Designing a nanobody against a bacterial DUF2383 domain

This site poses a problem of mixed chemistry. Its helices display aliphatic and aromatic side chains next to acidic ones, and an adjoining loop offers prolines, amides and backbone groups. A binder has to cover the greasy surface while giving a partner to any polar group it buries. The target is a bacterial DUF2383 domain-containing protein, possibly just one domain of it, and the binder is a 114-residue nanobody (VHH).

Target sequence: MANKPTPNWQPLTALPLIASLIDGELADGQEHYAALLAARDRPHVLDDATVERSIKLHTEQRDFLGVFAEQLERWRHEQPTDAQRRELDRLEGQLERLRTVLNDILQLAEELKQGTIERVLAKSDLELGIEAMMRMTKGR

Starting nanobody: QVQLQESGGGLVQAGGSLRLSCAASGSLSRHYLMGWYRQAPGKQREFVAISDSRVALIAGSVKGRFTISRDNAKNTVYLQMNSLEPEDTAVYYCNVQQALISYWGQGTQVTVSA

Backbone model:
């Protein structure tokens, strides 16, 4: 009971606010995925802590998609206007795109994490010393 | 875990104004709603106003008299209440919503005397 608060289901008048949240999360996810793709060719620009934080955050975000989906479904039963129904249809598509991009982020982040582990295990003592120094100068 | 600190409540005469503030701290996502609900004695908690960084909603009963604003750098929401009426007397609760999970402040009393 105390560990998982119940969602605060919103009235249909809050549709523009929930739309803003969903659209913002999708845009942020797409931007993050592009950044991870760019880092794939330049693995020295990502540290392990950043990759692990990305995995944690986007796993939690994916876990909450069902809450948004349930809110949209509840609104379909509250007599939406034709305009509101079209917005609900759009947002369901946005949630599916968000699910896809979160899965892509998590898959790519896991690949980057594995590549980082393999590089550390294969490196000489000198290489590890140089990279530890570089990591300190980048602010960890 | 999100912590909310409310301020600005008090006693005011009808026709007067008050400004409520609420600062959020703790585990905040990049996208969240902040706003205000109120509860008068013997009534259900009711929506007053809520916003994200771009869009705001205000309850019809207070539209034109109340204004919501946010300082996103401080994770702070404000409720400017003008032309107060005795019917606005209530405990005003700050609310943060992340993925529709609500976090509530302890509430601040607003009392409007005739």
């Amino acid at each position: 009971m105390a560990n998982k608060p119940t969602p605060n289901w919103q009235p249909l008048t809050a549709l523009p606010l929930i739309a803003s949240l969903i659209d913002g999360e999708l845009a942020d996810g797409q931007e993050h995925y592009a950044a991870l793709l760019a880092a794939r060719d330049r693995p020295h620009v990502l540290d392990d802590a950043t990759v692990e934080r990305s995995i944690k955050l986007h796993t939690e975000q994916r876990d909450f998609l069902g809450v948004f989906a349930e809110q949209l479904e509840r609104w379909r039963h509250e007599q939406p206007t034709d305009a509101q129904r079209r917005e609900l249809d759009r947002l369901e598509g946005q949630l599916e795109r968000l699910r896809t991009v979160l899965n892509d982020i998590l898959q790519l982040a896991e690949e980057l994490k594995q590549g980082t582990i393999e590089r550390v295990l294969a490196k000489s003592d000198l290489e590890l010393g140089i990279e530890a120094m570089m990591r300190m100068t980048k602010g960890r | 875990q999100v912590q909310l600190q409310e301020s600005g409540g008090g006693l005011v005469q009808a026709g007067g104004s008050l400004r409520l503030s609420c600062a959020a701290s703790g585990s905040l996502s990049r996208h969240y709603l902040m706003g205000w609900y109120r509860q008068a004695p013997g009534k259900q908690r009711e929506f007053v106003a809520i916003s994200d960084s771009r869009v705001a909603l205000i309850a019809g009963s207070v539209k034109g008299r109340f204004t919501i604003s946010r300082d996103n750098a401080k994770n702070t929401v404000y409720l400017q209440m003008n032309s107060l009426e005795p019917e606005d007397t209530a405990v005003y609760y700050c609310n943060v919503q992340q993925a529709l999970i609500s976090y509530w402040g302890q509430g601040t009393q607003v009392t409007v005397s005739a």

Residues are numbered sequentially along each chain, without an antibody numbering scheme. All structures and outcomes here come from computation, and none has been measured in an experiment.

In the starting model, the nanobody's CDR1 reaches the target's acidic E25 and D28 and, with CDR2, covers the helix carrying L17, S20 and L21. CDR3 lies between the target's N-terminal loop and its F64, V67 and Q71. Each round alters the running best, initially this starting design, and is judged against it. Substitutions are always in the nanobody.

Round 1. Q97T/L100W alters CDR3, where Q97 hydrogen-bonds to the target's Q10, and L100 rests against target W9, V67 and Q71 while pairing its backbone with that of N8. The variant is predicted to bind more weakly and is set aside. It has no reliable modelled pose from which to read new contacts. Threonine may be too short to reach Q10, or tryptophan too bulky for its space, but the paired change cannot separate these possibilities.

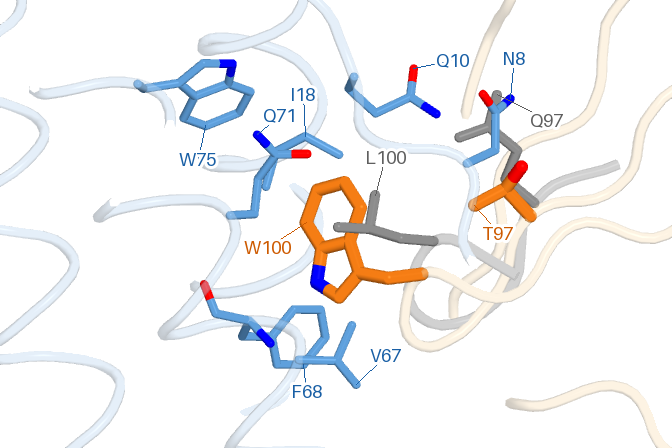
Q97T/L100W is shown with target residues including N8, Q10, V67 and Q71, with old side chains in gray, new ones in orange and the target's residues in blue. These views use one predicted model apiece and draw its polar contacts as dashes; the text goes by what most predictions agree on, which may be fewer bonds.

Round 2. D52P/R54K replaces two CDR2 residues that hydrogen-bond to the target's S20, with R54 also bonding to its backbone. Weaker binding is predicted, and the starting design stays. The model cannot place this variant with confidence. Proline has no hydrogen-bonding side chain and constrains the loop, while lysine lacks arginine's broad array of donors, so either could plausibly disturb the hold on S20.

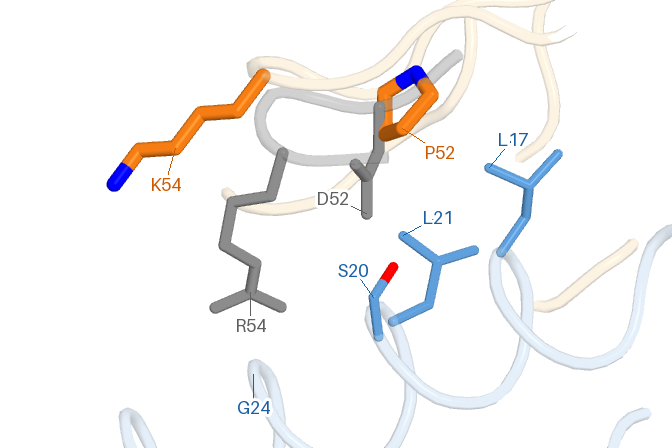
D52P/R54K is shown with target L17, S20, L21 and G24.

Round 3. R30Y/L33D changes CDR1, where R30 forms a salt bridge with the target's D28 and L33 lies against target L17 and L21. This pair is predicted to bind more weakly and is not kept. No dependable arrangement of the complex emerges. Losing a charge pair could be costly, as could pressing a carboxylate against two leucines, and the share of each is unknown.

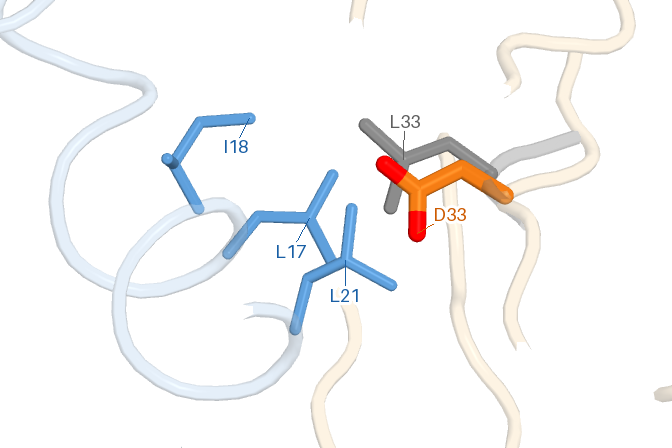
L33D is shown with target L17, I18 and L21.

Round 4. H31R replaces a CDR1 histidine that touches the target's G24, E25 and D28 and hydrogen-bonds to D28. The design is predicted to bind far more tightly and becomes the running best. R31 stays against G24 and E25, forms a salt bridge with D28 and hydrogen-bonds to the backbone of G24. A long, positively charged side chain probably suits this acidic patch better than a mostly neutral histidine. The gain comes even though the nanobody's R54 loses its hydrogen bonds to S20.

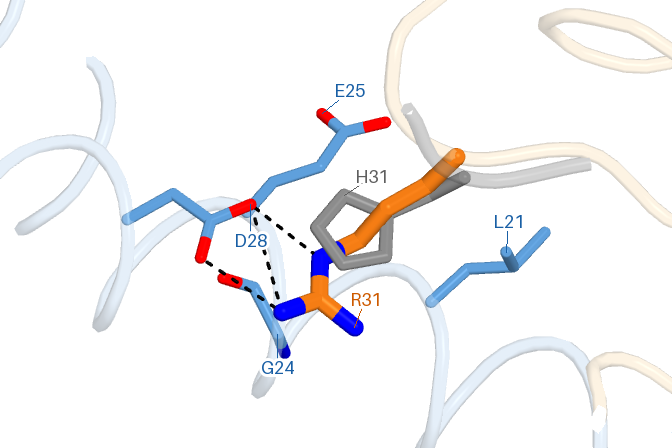
H31R is shown with target L21, G24, E25 and D28.

Round 5. L100F/S102E returns to CDR3, where L100 meets the target's W9, V67, Q71 and N8, and S102 touches and hydrogen-bonds to N8. The prediction is for tighter binding, and both substitutions are carried forward. F100 keeps the backbone bond to N8 and now nestles among target P7, Q10, I18, V67, F68 and Q71, while E102 engages N8 much as serine did. Elsewhere, the nanobody's R54 regains its bonds to S20, D52 touches L21, and I101 slips away from P7. Better filling of a largely hydrophobic pocket by the phenyl ring is a reasonable explanation, though neither substitution is tested alone here.

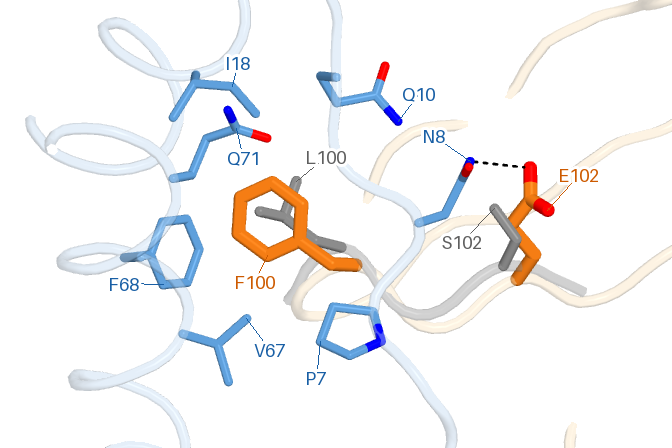
L100F/S102E is shown with target P7, N8, Q10, I18, V67, F68 and Q71.

Round 6. S29F puts an aromatic ring in place of a CDR1 serine that has no consistent contact with the target. Predicted binding is about the same, so the running best keeps its serine. F29 does reach the target's F64. The contact may be too exposed to contribute much, which would explain why an added interaction brings no clear benefit.

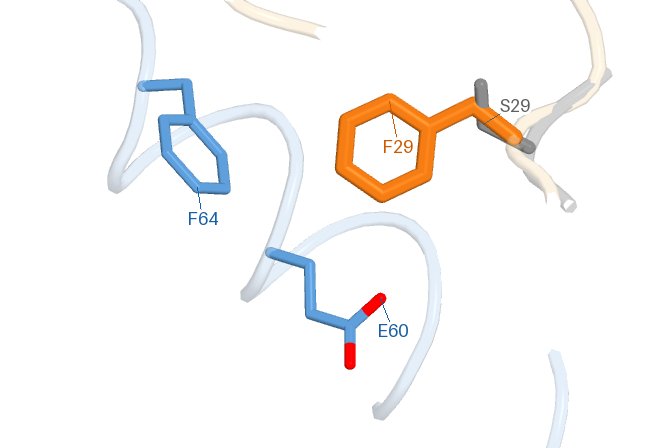
S29F is shown with target E60 and F64.

Round 7. L33Y replaces the CDR1 leucine that sits against the target's L17 and L21. The variant is predicted to bind far more weakly, and L33 stays. The model finds no convincing way to seat it on the target. Tyrosine is larger, more rigid and tipped with a hydroxyl, so it may not fit between the two surfaces. A need for a compact nonpolar residue here would also agree with round 3, where aspartate was part of the pair.

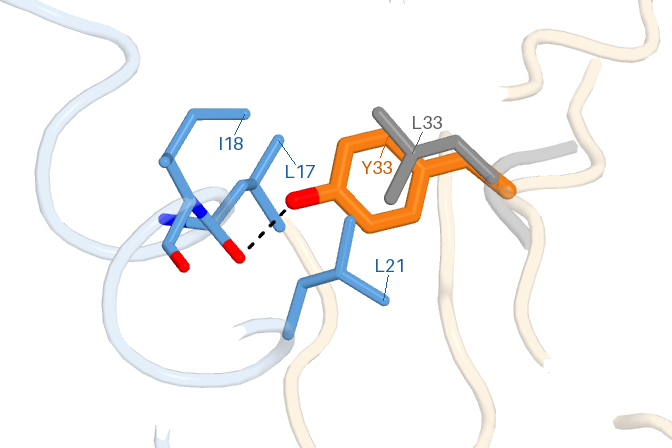
L33Y is shown with target L17, I18 and L21.

Round 8. Q97L replaces the CDR3 glutamine that hydrogen-bonds to the target's Q10. This design is predicted to bind more tightly and takes over as the running best. L97 lies against Q10 without a hydrogen bond, while the nanobody's D52 and L57 lose touch with target L21 and A14, respectively. The original bond may have done little more than repay the cost of taking an amide out of water. Leucine can cover the same neighbor without paying that cost.

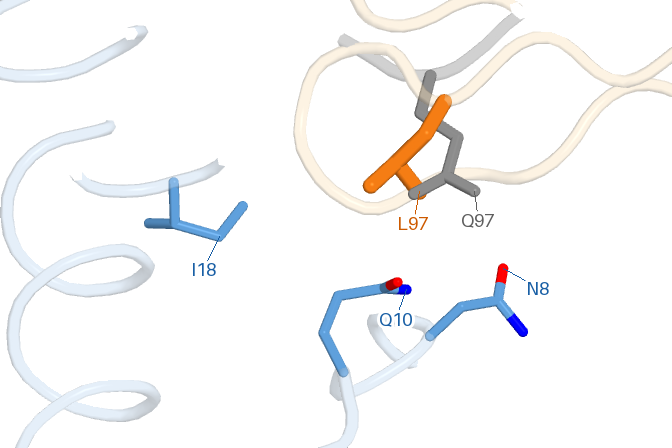
Q97L is shown with target N8, Q10 and I18.

Round 9. R31S shortens the CDR1 residue that bridges to the target's D28, bonds to the backbone of G24 and touches E25. Predicted binding becomes much weaker, so arginine is retained. S31 touches and hydrogen-bonds to E25 but reaches neither G24 nor D28. The neighboring R30 also loses its hold on D28, although the nanobody's D52 regains contact with L21. Together with round 4, this suggests that reach and positive charge matter at position 31, and that R31 may help keep R30 in place.

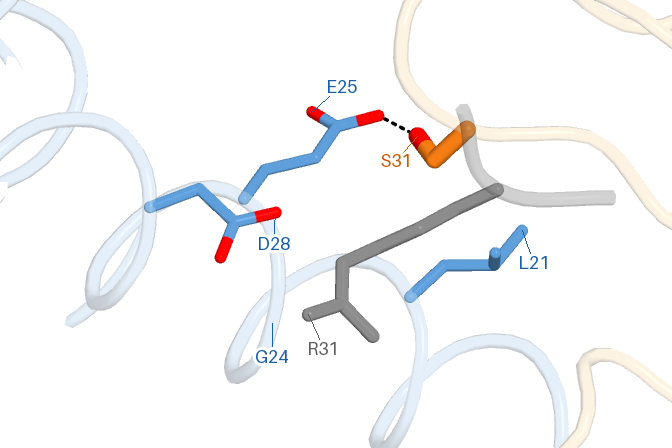
R31S is shown with target L21, G24, E25 and D28.

Round 10. F100W enlarges the CDR3 ring that sits among the target's P7, Q10, I18, V67, F68 and Q71. The result is predicted to bind far more weakly, and F100 remains. W100 loses contact with Q10 but keeps the others, along with the backbone bond to N8. So modest a difference in contacts does not account for the size of the drop. The indole may fit the pocket awkwardly or bury its NH without a partner, a reading also compatible with round 1.

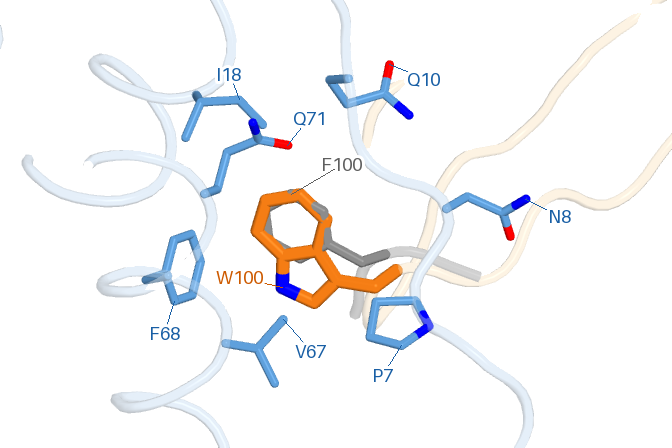
F100W is shown with target P7, N8, Q10, I18, V67, F68 and Q71.

Round 11. A99N replaces a small CDR3 residue that touches the target's F64. Tighter binding is predicted, and N99 joins the running best. Asparagine touches the same F64 and makes no new hydrogen bond to the target, so the contacts leave the gain unexplained. It might cover more of the aromatic ring or favor a useful loop conformation.

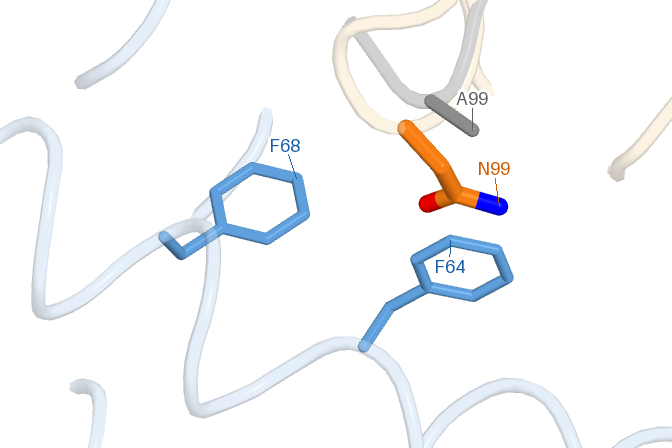
A99N is shown with target F64 and F68.

Round 12. I101L exchanges the CDR3 isoleucine that rests on the target's P5 for its isomer. Binding is predicted to be essentially unchanged, and I101 is kept. L101 meets P5 as well. This contact seems to accept a nonpolar side chain of this size wherever it branches.

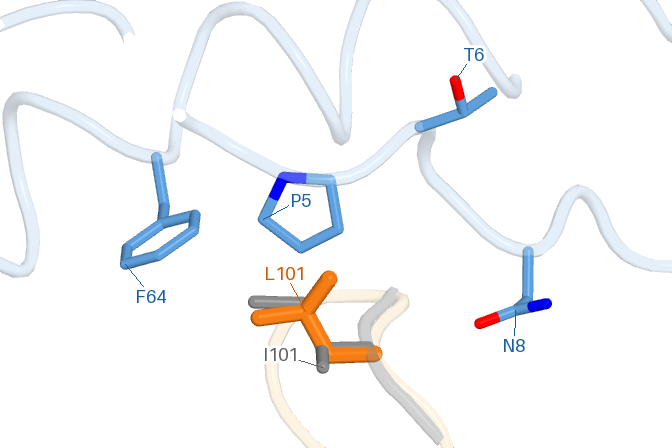
I101L is shown with target P5, T6, N8 and F64.

Round 13. R30H/L97R alters both the CDR1 arginine paired with the target's D28 and the CDR3 leucine lying against target Q10. The variant is predicted to bind much more weakly, and neither substitution is adopted. H30 gives up the salt bridge and hydrogen-bonds to the target's H58 instead. R97 touches and hydrogen-bonds to Q10, while the nanobody's E102 loses a backbone hydrogen bond to N8. The lost charge pair and a new charge beside the hydrophobic pocket are both plausible causes, and the new hydrogen bonds apparently do not compensate.

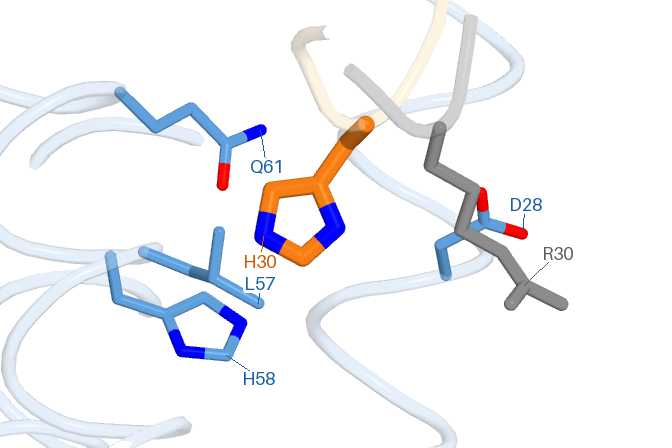
R30H is shown with target D28, L57, H58 and Q61.

Round 14. E102Y replaces the CDR3 glutamate that touches the target's N8 and hydrogen-bonds to it through both backbone and side chain. The prediction shows no appreciable change in binding, so E102 stays. Y102 preserves the contact and the backbone bond with N8, and trades the other hydrogen bond for one to target Q10. That such different residues fare alike suggests that this position does not depend on a negative charge.

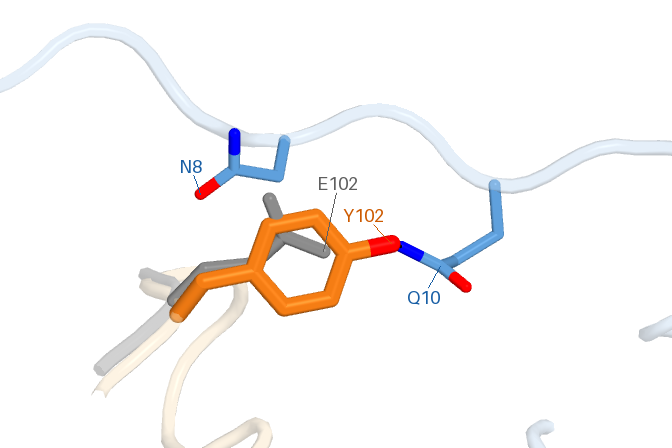
E102Y is shown with target N8 and Q10.

Round 15. Y32D replaces a CDR1 tyrosine that only grazes the target's L21. Far weaker binding is predicted, and the tyrosine is retained. The variant has no trustworthy modelled position on the target, and the slight original contact does not explain so large a loss. Y32 may support the shape of CDR1 between R31 and L33, or aspartate may be unwelcome so close to a leucine and an acidic patch.

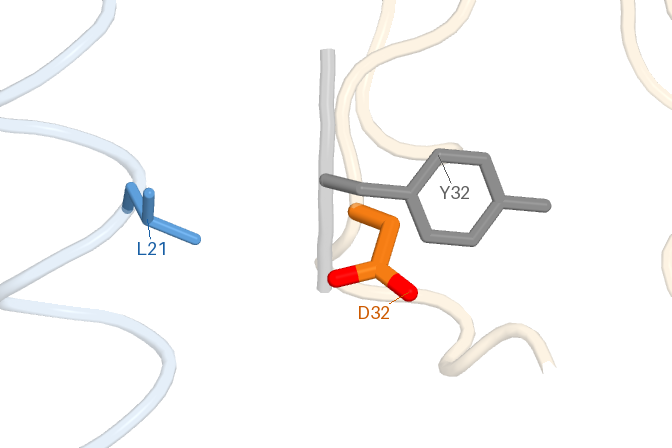
Y32D is shown with target L21.

The best design overall carries H31R/Q97L/A99N/L100F/S102E. It is predicted to bind far more tightly than the starting nanobody, and its interface is modelled with confidence.

Final nanobody: QVQLQESGGGLVQAGGSLRLSCAASGSLSRRYLMGWYRQAPGKQREFVAISDSRVALIAGSVKGRFTISRDNAKNTVYLQMNSLEPEDTAVYYCNVLQNFIEYWGQGTQVTVSA

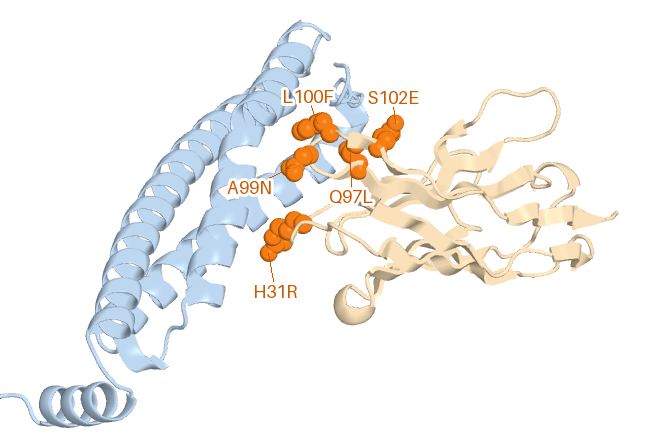
The whole final complex is shown with the target in pale blue, the nanobody in pale orange and the side chains that differ from the start as orange spheres.

For this target, the predictions favor long, positive side chains facing the acidic patch. The evidence is clearest for the nanobody's R31, which engages target G24, E25 and D28, while R30 adds a salt bridge to D28 but is never changed alone. Next to them, the predictions favor keeping Y32 and a compact hydrophobe, L33, against target L17 and L21. In CDR2, I50, V55 and L57 cover the target's L17 and D52 bonds to S20, though their individual contributions are untested.

In CDR3, the predictions favor phenylalanine at position 100 for the pocket lined by target I18, V67 and F68, leucine at 97 against Q10, and asparagine at 99 against F64. The nanobody's backbone at 100 and 102 holds the target's N8. There is more latitude at 101, which takes isoleucine or leucine, at 102, which takes glutamate or tyrosine, and at 29, which takes serine or phenylalanine. The predictions argue against serine at 31, aspartate at 32, tyrosine at 33 and tryptophan at 100, and against assuming that a larger ring or an extra hydrogen bond will improve the fit.